Q: A histidine sits among the strands of this site, its ring able both to pack and to hydrogen-bond. It belongs to a DUF4783 domain-containing protein from Marinilabiliaceae, and the binder is a nanobody.

Target: MIFLLTPWWLLSQGVRQAPLPPQVVEAVRKGDVTRLTPYLNDKIELVLPGESGIFSKEQAHFILKNFFADNKVSSFQVLHYGTRQSATFAIGEYKCINEHYRIYFLVKTGKENRPLIHQIRIEKQE

Starting nanobody: QVQLQESGGGLVQAGGSLRLSCAASGSIRGINFMGWYRQAPGKEREFVAGILSSGRTIYADSVKGRFTISRDNDTVYLQMNSLKPEDTAVYYCAAGYFSSYTDLSIIAYWGQGTQVTVSS

How should I read what follows?

A: Every structure and outcome here is a model's prediction, plausible but never measured. Numbering runs sequentially along each chain, with no antibody scheme. Swaps are always in the nanobody, and each design is compared with the parent, the best so far.

Q: Would Tyr97 to Asp with Ile106 to Leu, both in CDR3, be a gain or a loss for binding?

A: A large predicted loss, with no reliable pose. In the parent, Tyr97 lies against target Leu79, His80 and Ile91, and Ile106 against target Tyr104 and Arg121. A small, charged aspartate probably suits that surface poorly, though either swap could be responsible.

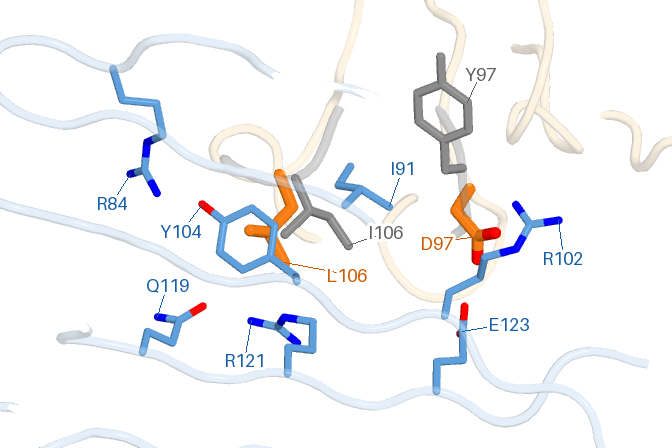
Tyr97 to Asp and Ile106 to Leu, overlaid on the parent's pose near target Ile91, Tyr104 and Arg121, with old side chains gray, new ones orange and target residues blue. Each close-up shows one of several predicted models, with close polar atoms joined by dashes; a bond that most other predictions lack is treated as absent in the text.

Q: Claim: with Phe98 to Tyr and Ser105 to Asp in CDR3, binding stays about equal. True or false?

A: False; it is predicted to improve, and this becomes the parent. Tyr98 keeps target Ile91, Arg102, Tyr104 and Glu123 but releases Ile103 and Arg121. Asp105, like the serine, touches target Arg84, where negative charge may help. CDR2 also reaches target Glu126, while binder Asp103 loses its salt bridge to target Arg121. Neither swap can take sole credit.

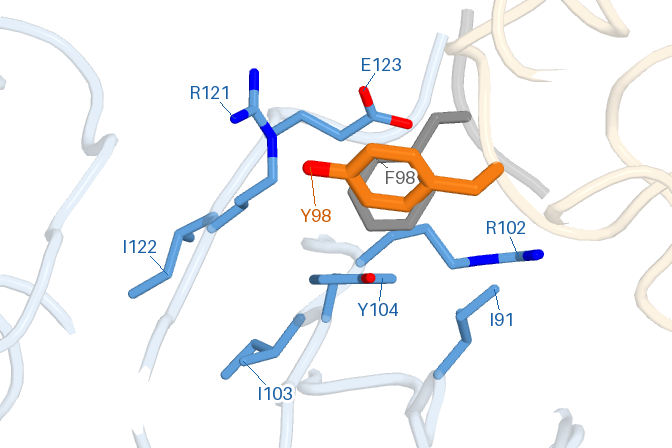
Phe98 to Tyr beside target Ile91, Arg102, Tyr104 and Glu123.

Q: Is a design with Gly30 to Ala in CDR1, plus Tyr97 to Phe and Ser99 to Arg, stronger or weaker?

A: Much weaker, by prediction, and it finds no dependable pose. The parent's Gly30 and Tyr97 make backbone hydrogen bonds to target Arg102, and Ser99 bonds to target Glu123. Added bulk at 30 or 99 might crowd these, but the three effects can't be separated.

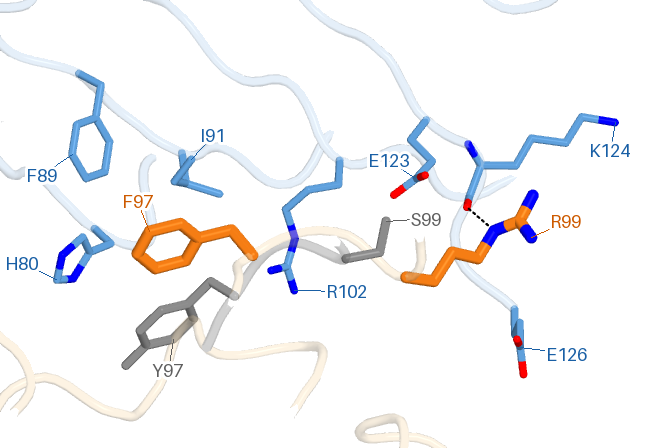
Tyr97 to Phe and Ser99 to Arg near target His80, Ile91, Arg102 and Glu123.

Q: Do Asn32 to Gln in CDR1 and Leu52 to Asn in CDR2 cost us anything?

A: Yes, much of the predicted binding. Gln32 keeps target Arg102 and adds Gln125. Asn52 hydrogen-bonds to target Glu126, which the leucine only rested against, while binder Ser54 loses its backbone bond to that glutamate. These modest changes hardly explain so large a drop.

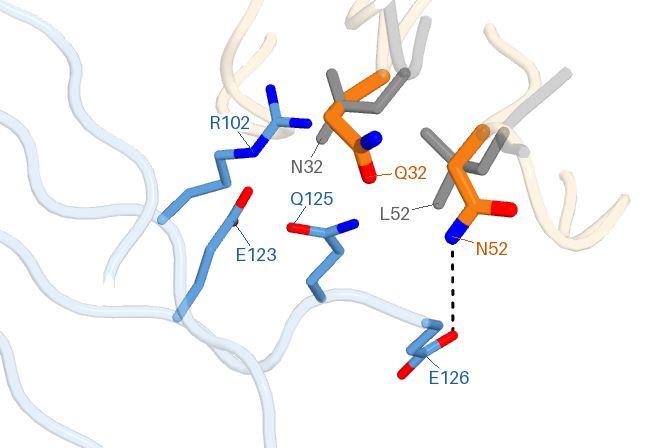
Asn32 to Gln and Leu52 to Asn with target Arg102, Gln125 and Glu126.

Q: Would Arg56 to Ser in CDR2, with Ser99 to Gly, help or hurt?

A: Hurt badly, the model says, leaving no credible pose. Arg56 forms a salt bridge with target Glu126, and Ser99 hydrogen-bonds to target Glu123. The swaps remove both the charge and the hydroxyl, and glycine may also loosen CDR3.

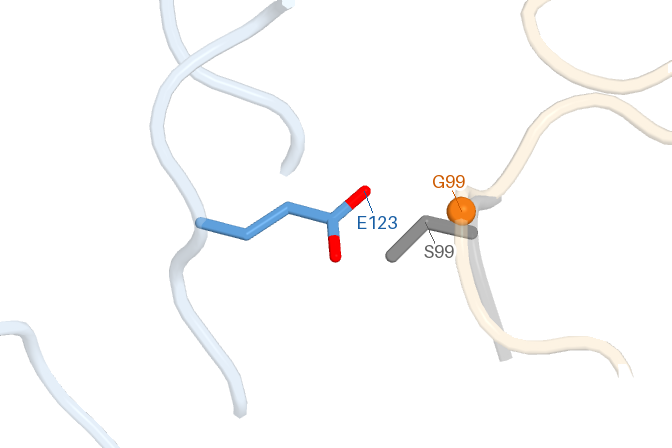
Ser99 to Gly, overlaid on the parent's pose beside target Glu123.

Q: Are Leu52 to Tyr and Tyr98 back to Phe a gain or a loss?

A: A predicted loss. Phe98 recovers target Ile103 and Arg121, but Tyr52 makes no lasting contact where the leucine met target Glu126, and binder Ser54 lets go of that residue too. Losing the CDR2 contacts may outweigh what the phenylalanine regains.

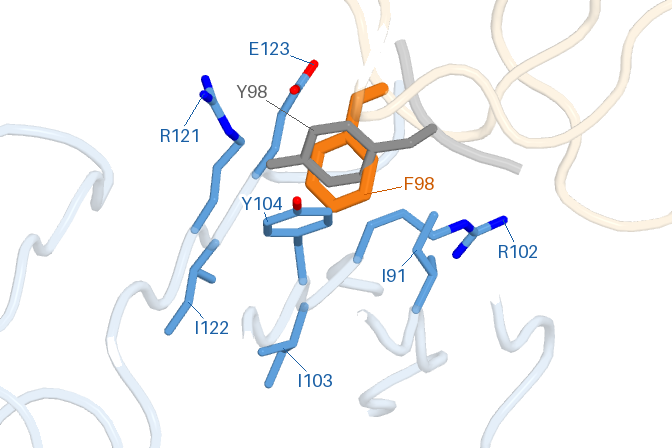
Tyr98 to Phe among target Ile91, Arg102, Ile103, Tyr104 and Arg121.

Q: Claim: Ala108 to Val, alone in CDR3, leaves binding about equal. True or false?

A: False; predicted binding is far worse. The alanine sits against target His80, whereas the valine meets target Phe89 in a different pose. The branched side chain apparently doesn't fit this parent's arrangement.

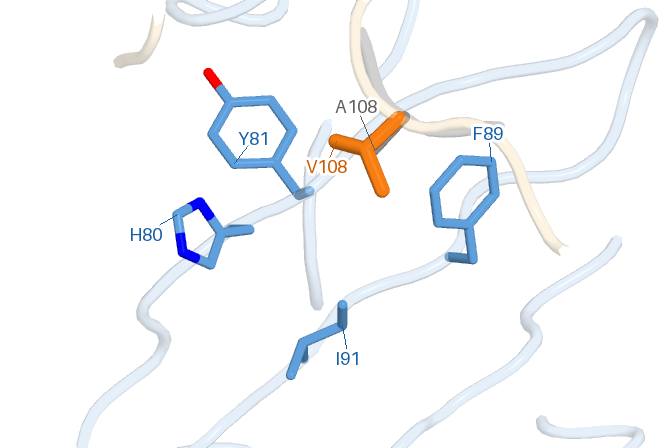
Ala108 to Val near target His80 and Phe89, with the parent overlaid on the new pose.

Q: Stronger or weaker with Arg29 to Tyr in CDR1, Ser100 to Thr in CDR3 and Ala108 to Val together?

A: Stronger in the model, so all three carry forward. Arg29 had no stable partner, but Tyr29 lies against target Leu79 and Glu93 and hydrogen-bonds to the latter. Position 100 stays unengaged. The pose shifts: Val108 keeps target His80, binder Ile31 and Tyr97 gain contacts there, and binder Gly30 and Asn32 leave target Arg102. Since the valine fares badly alone, its effect seems to depend on the accompanying swaps.

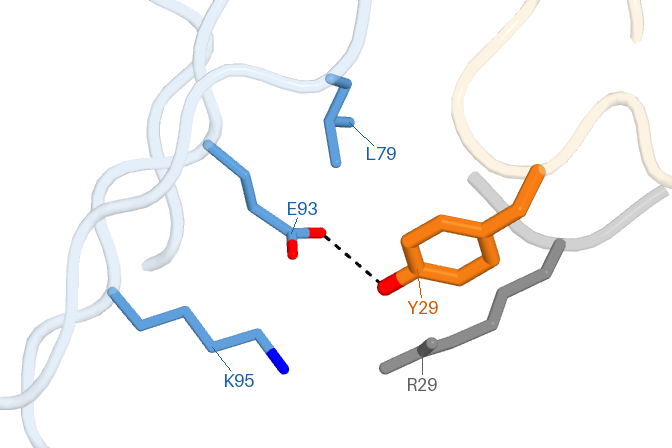
Arg29 to Tyr beside target Leu79, Glu93 and Lys95.

Q: Is there a cost to Tyr97 to Arg, Tyr101 to Asp and Leu104 to Ser, all in CDR3?

A: Yes, a heavy predicted one, with no convincing pose. The parent's Tyr97 spans target His80, Ile91, Arg102 and Tyr104. Tyr101 rests on target Glu123, and Leu104 on target Arg84 and Arg121. Lost packing and charge repulsion are both plausible, but no single swap is isolated.

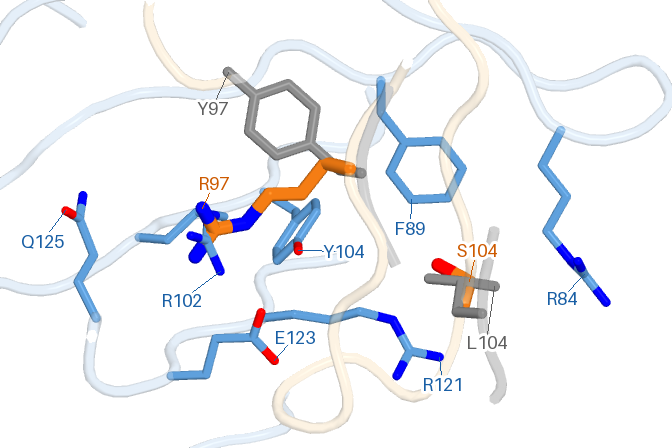
Tyr97 to Arg and Leu104 to Ser, overlaid on the parent's pose near target Arg84, Arg102 and Arg121.

Q: Would Leu104 to Glu by itself help or hurt?

A: It is expected to hurt greatly. The glutamate forms a salt bridge with target Arg121, but the pose moves and binder Tyr97 loses target His80 and Ile91. Arginines have hydrocarbon stems, and leucine's packing against two of them seems worth more than one charge pair.

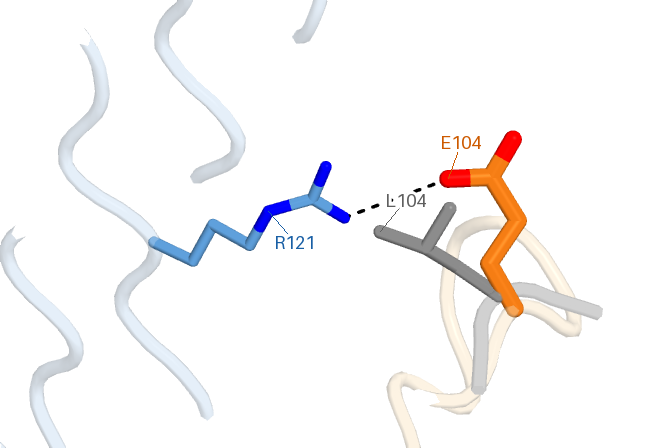
Leu104 to Glu beside target Arg121, with the parent overlaid on the new pose.

Q: Gain or loss from Asp105 to Phe?

A: A large computed loss, with no trustworthy pose. In this parent, Asp105 forms a salt bridge with target Arg84. Phenylalanine cannot replace that, and its bulk may interfere too.

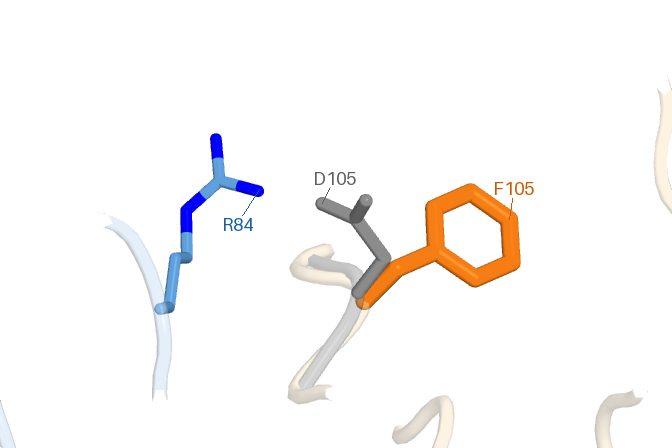
Asp105 to Phe, overlaid on the parent's pose beside target Arg84.

Q: Claim: Ser99 to Ile with Tyr101 to Gln binds about as well as the parent. True or false?

A: True, as modelled, and the parent stays. Ile99 trades the serine's hydrogen bond to target Glu123 for packing against target Tyr104. Gln101 loses the tyrosine's contact with Glu123, and binder Leu104 releases target Arg121. The gain and losses may cancel.

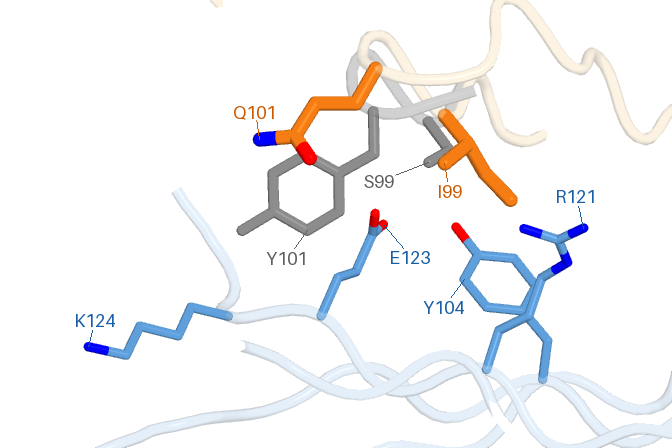
Ser99 to Ile and Tyr101 to Gln near target Tyr104, Arg121 and Glu123.

Q: Does Ile31 to Phe, in CDR1, make a stronger or weaker binder?

A: A far weaker one is predicted, without a settled pose. Ile31 touches target His80, as do binder Tyr97 and Val108, so there is probably little room for another ring.

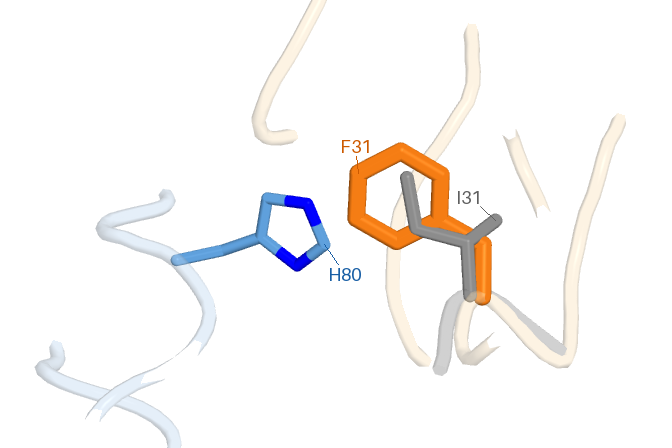
Ile31 to Phe, overlaid on the parent's pose beside target His80.

Q: Does Tyr29 to Trp cost anything?

A: Yes, predicted binding falls sharply and the pose becomes uncertain. Tyr29 both covers target Leu79 and hydrogen-bonds to target Glu93. Tryptophan is larger and lacks the hydroxyl, so it likely cannot do both jobs.

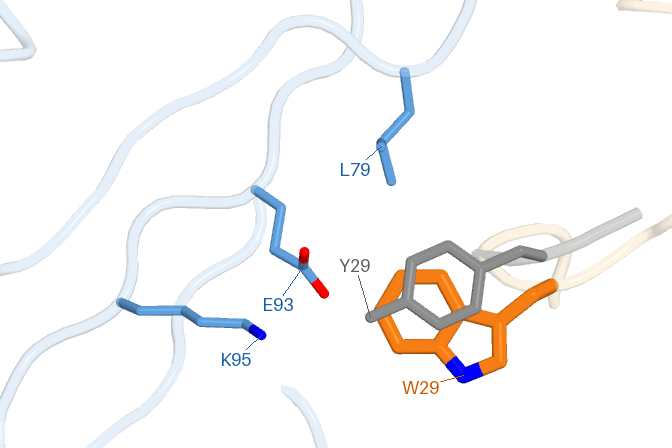
Tyr29 to Trp, overlaid on the parent's pose near target Leu79 and Glu93.

Q: Would Ser99 to Thr help or hurt?

A: Help, according to the model, and it is kept. Thr99 gives up the serine's bond to target Glu123 and packs against target Tyr104. Binder Thr100 takes over hydrogen bonding to Glu123, and binder Tyr101 reaches target Val47. The added methyl seems to gain packing while the loop keeps its polar link.

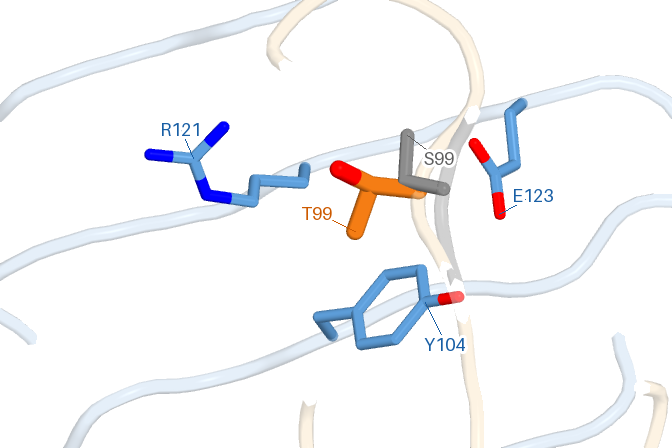
Ser99 to Thr with target Tyr104, Arg121 and Glu123.

Q: Which design comes out best?

A: That one, predicted to bind far better than the start, with a confidently modelled interface. It carries Tyr29, Tyr98, Thr99, Thr100, Asp105 and Val108.

Final nanobody: QVQLQESGGGLVQAGGSLRLSCAASGSIYGINFMGWYRQAPGKEREFVAGILSSGRTIYADSVKGRFTISRDNDTVYLQMNSLKPEDTAVYYCAAGYYTTYTDLDIIVYWGQGTQVTVSS

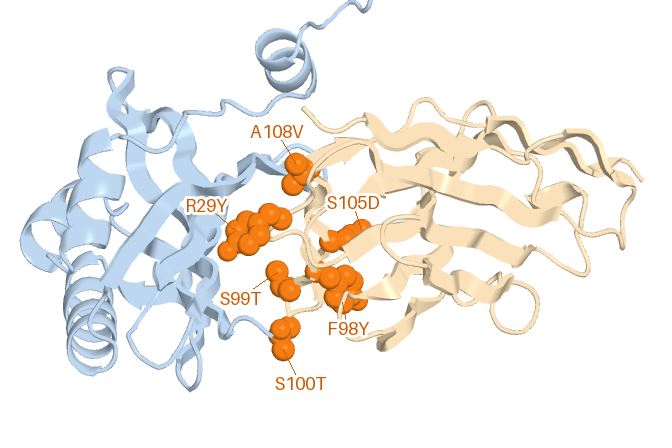
The final complex, with the target pale blue, the nanobody pale orange and side chains that differ from the start as orange spheres.

Q: What does this target want from a binder?

A: The predictions favor CDR3 lying across the strands, supported by CDR1. Target His80 is surrounded by binder Ile31, Tyr97, Val108 and Tyr109, with Tyr97 also covering target Ile91, Arg102 and Tyr104. Binder position 29 suits a tyrosine, for target Leu79 and Glu93.

Along CDR3, they favor threonine at 99 against target Tyr104, a hydrogen-bonding residue at 100 for target Glu123, leucine at 104 against the two target arginines, and aspartate at 105 for target Arg84. Binder Ile106 packs against target Phe89 and Tyr104, while binder Ile107 pairs backbones with target Thr83.

They disfavor bigger rings at binder positions 29 and 31, trading Leu104's packing for a charge, and replacing Asp105 with a bulky hydrophobe. Every design that replaces Tyr97 also scores poorly, though always alongside other swaps, and valine at 108 is favored only in combination.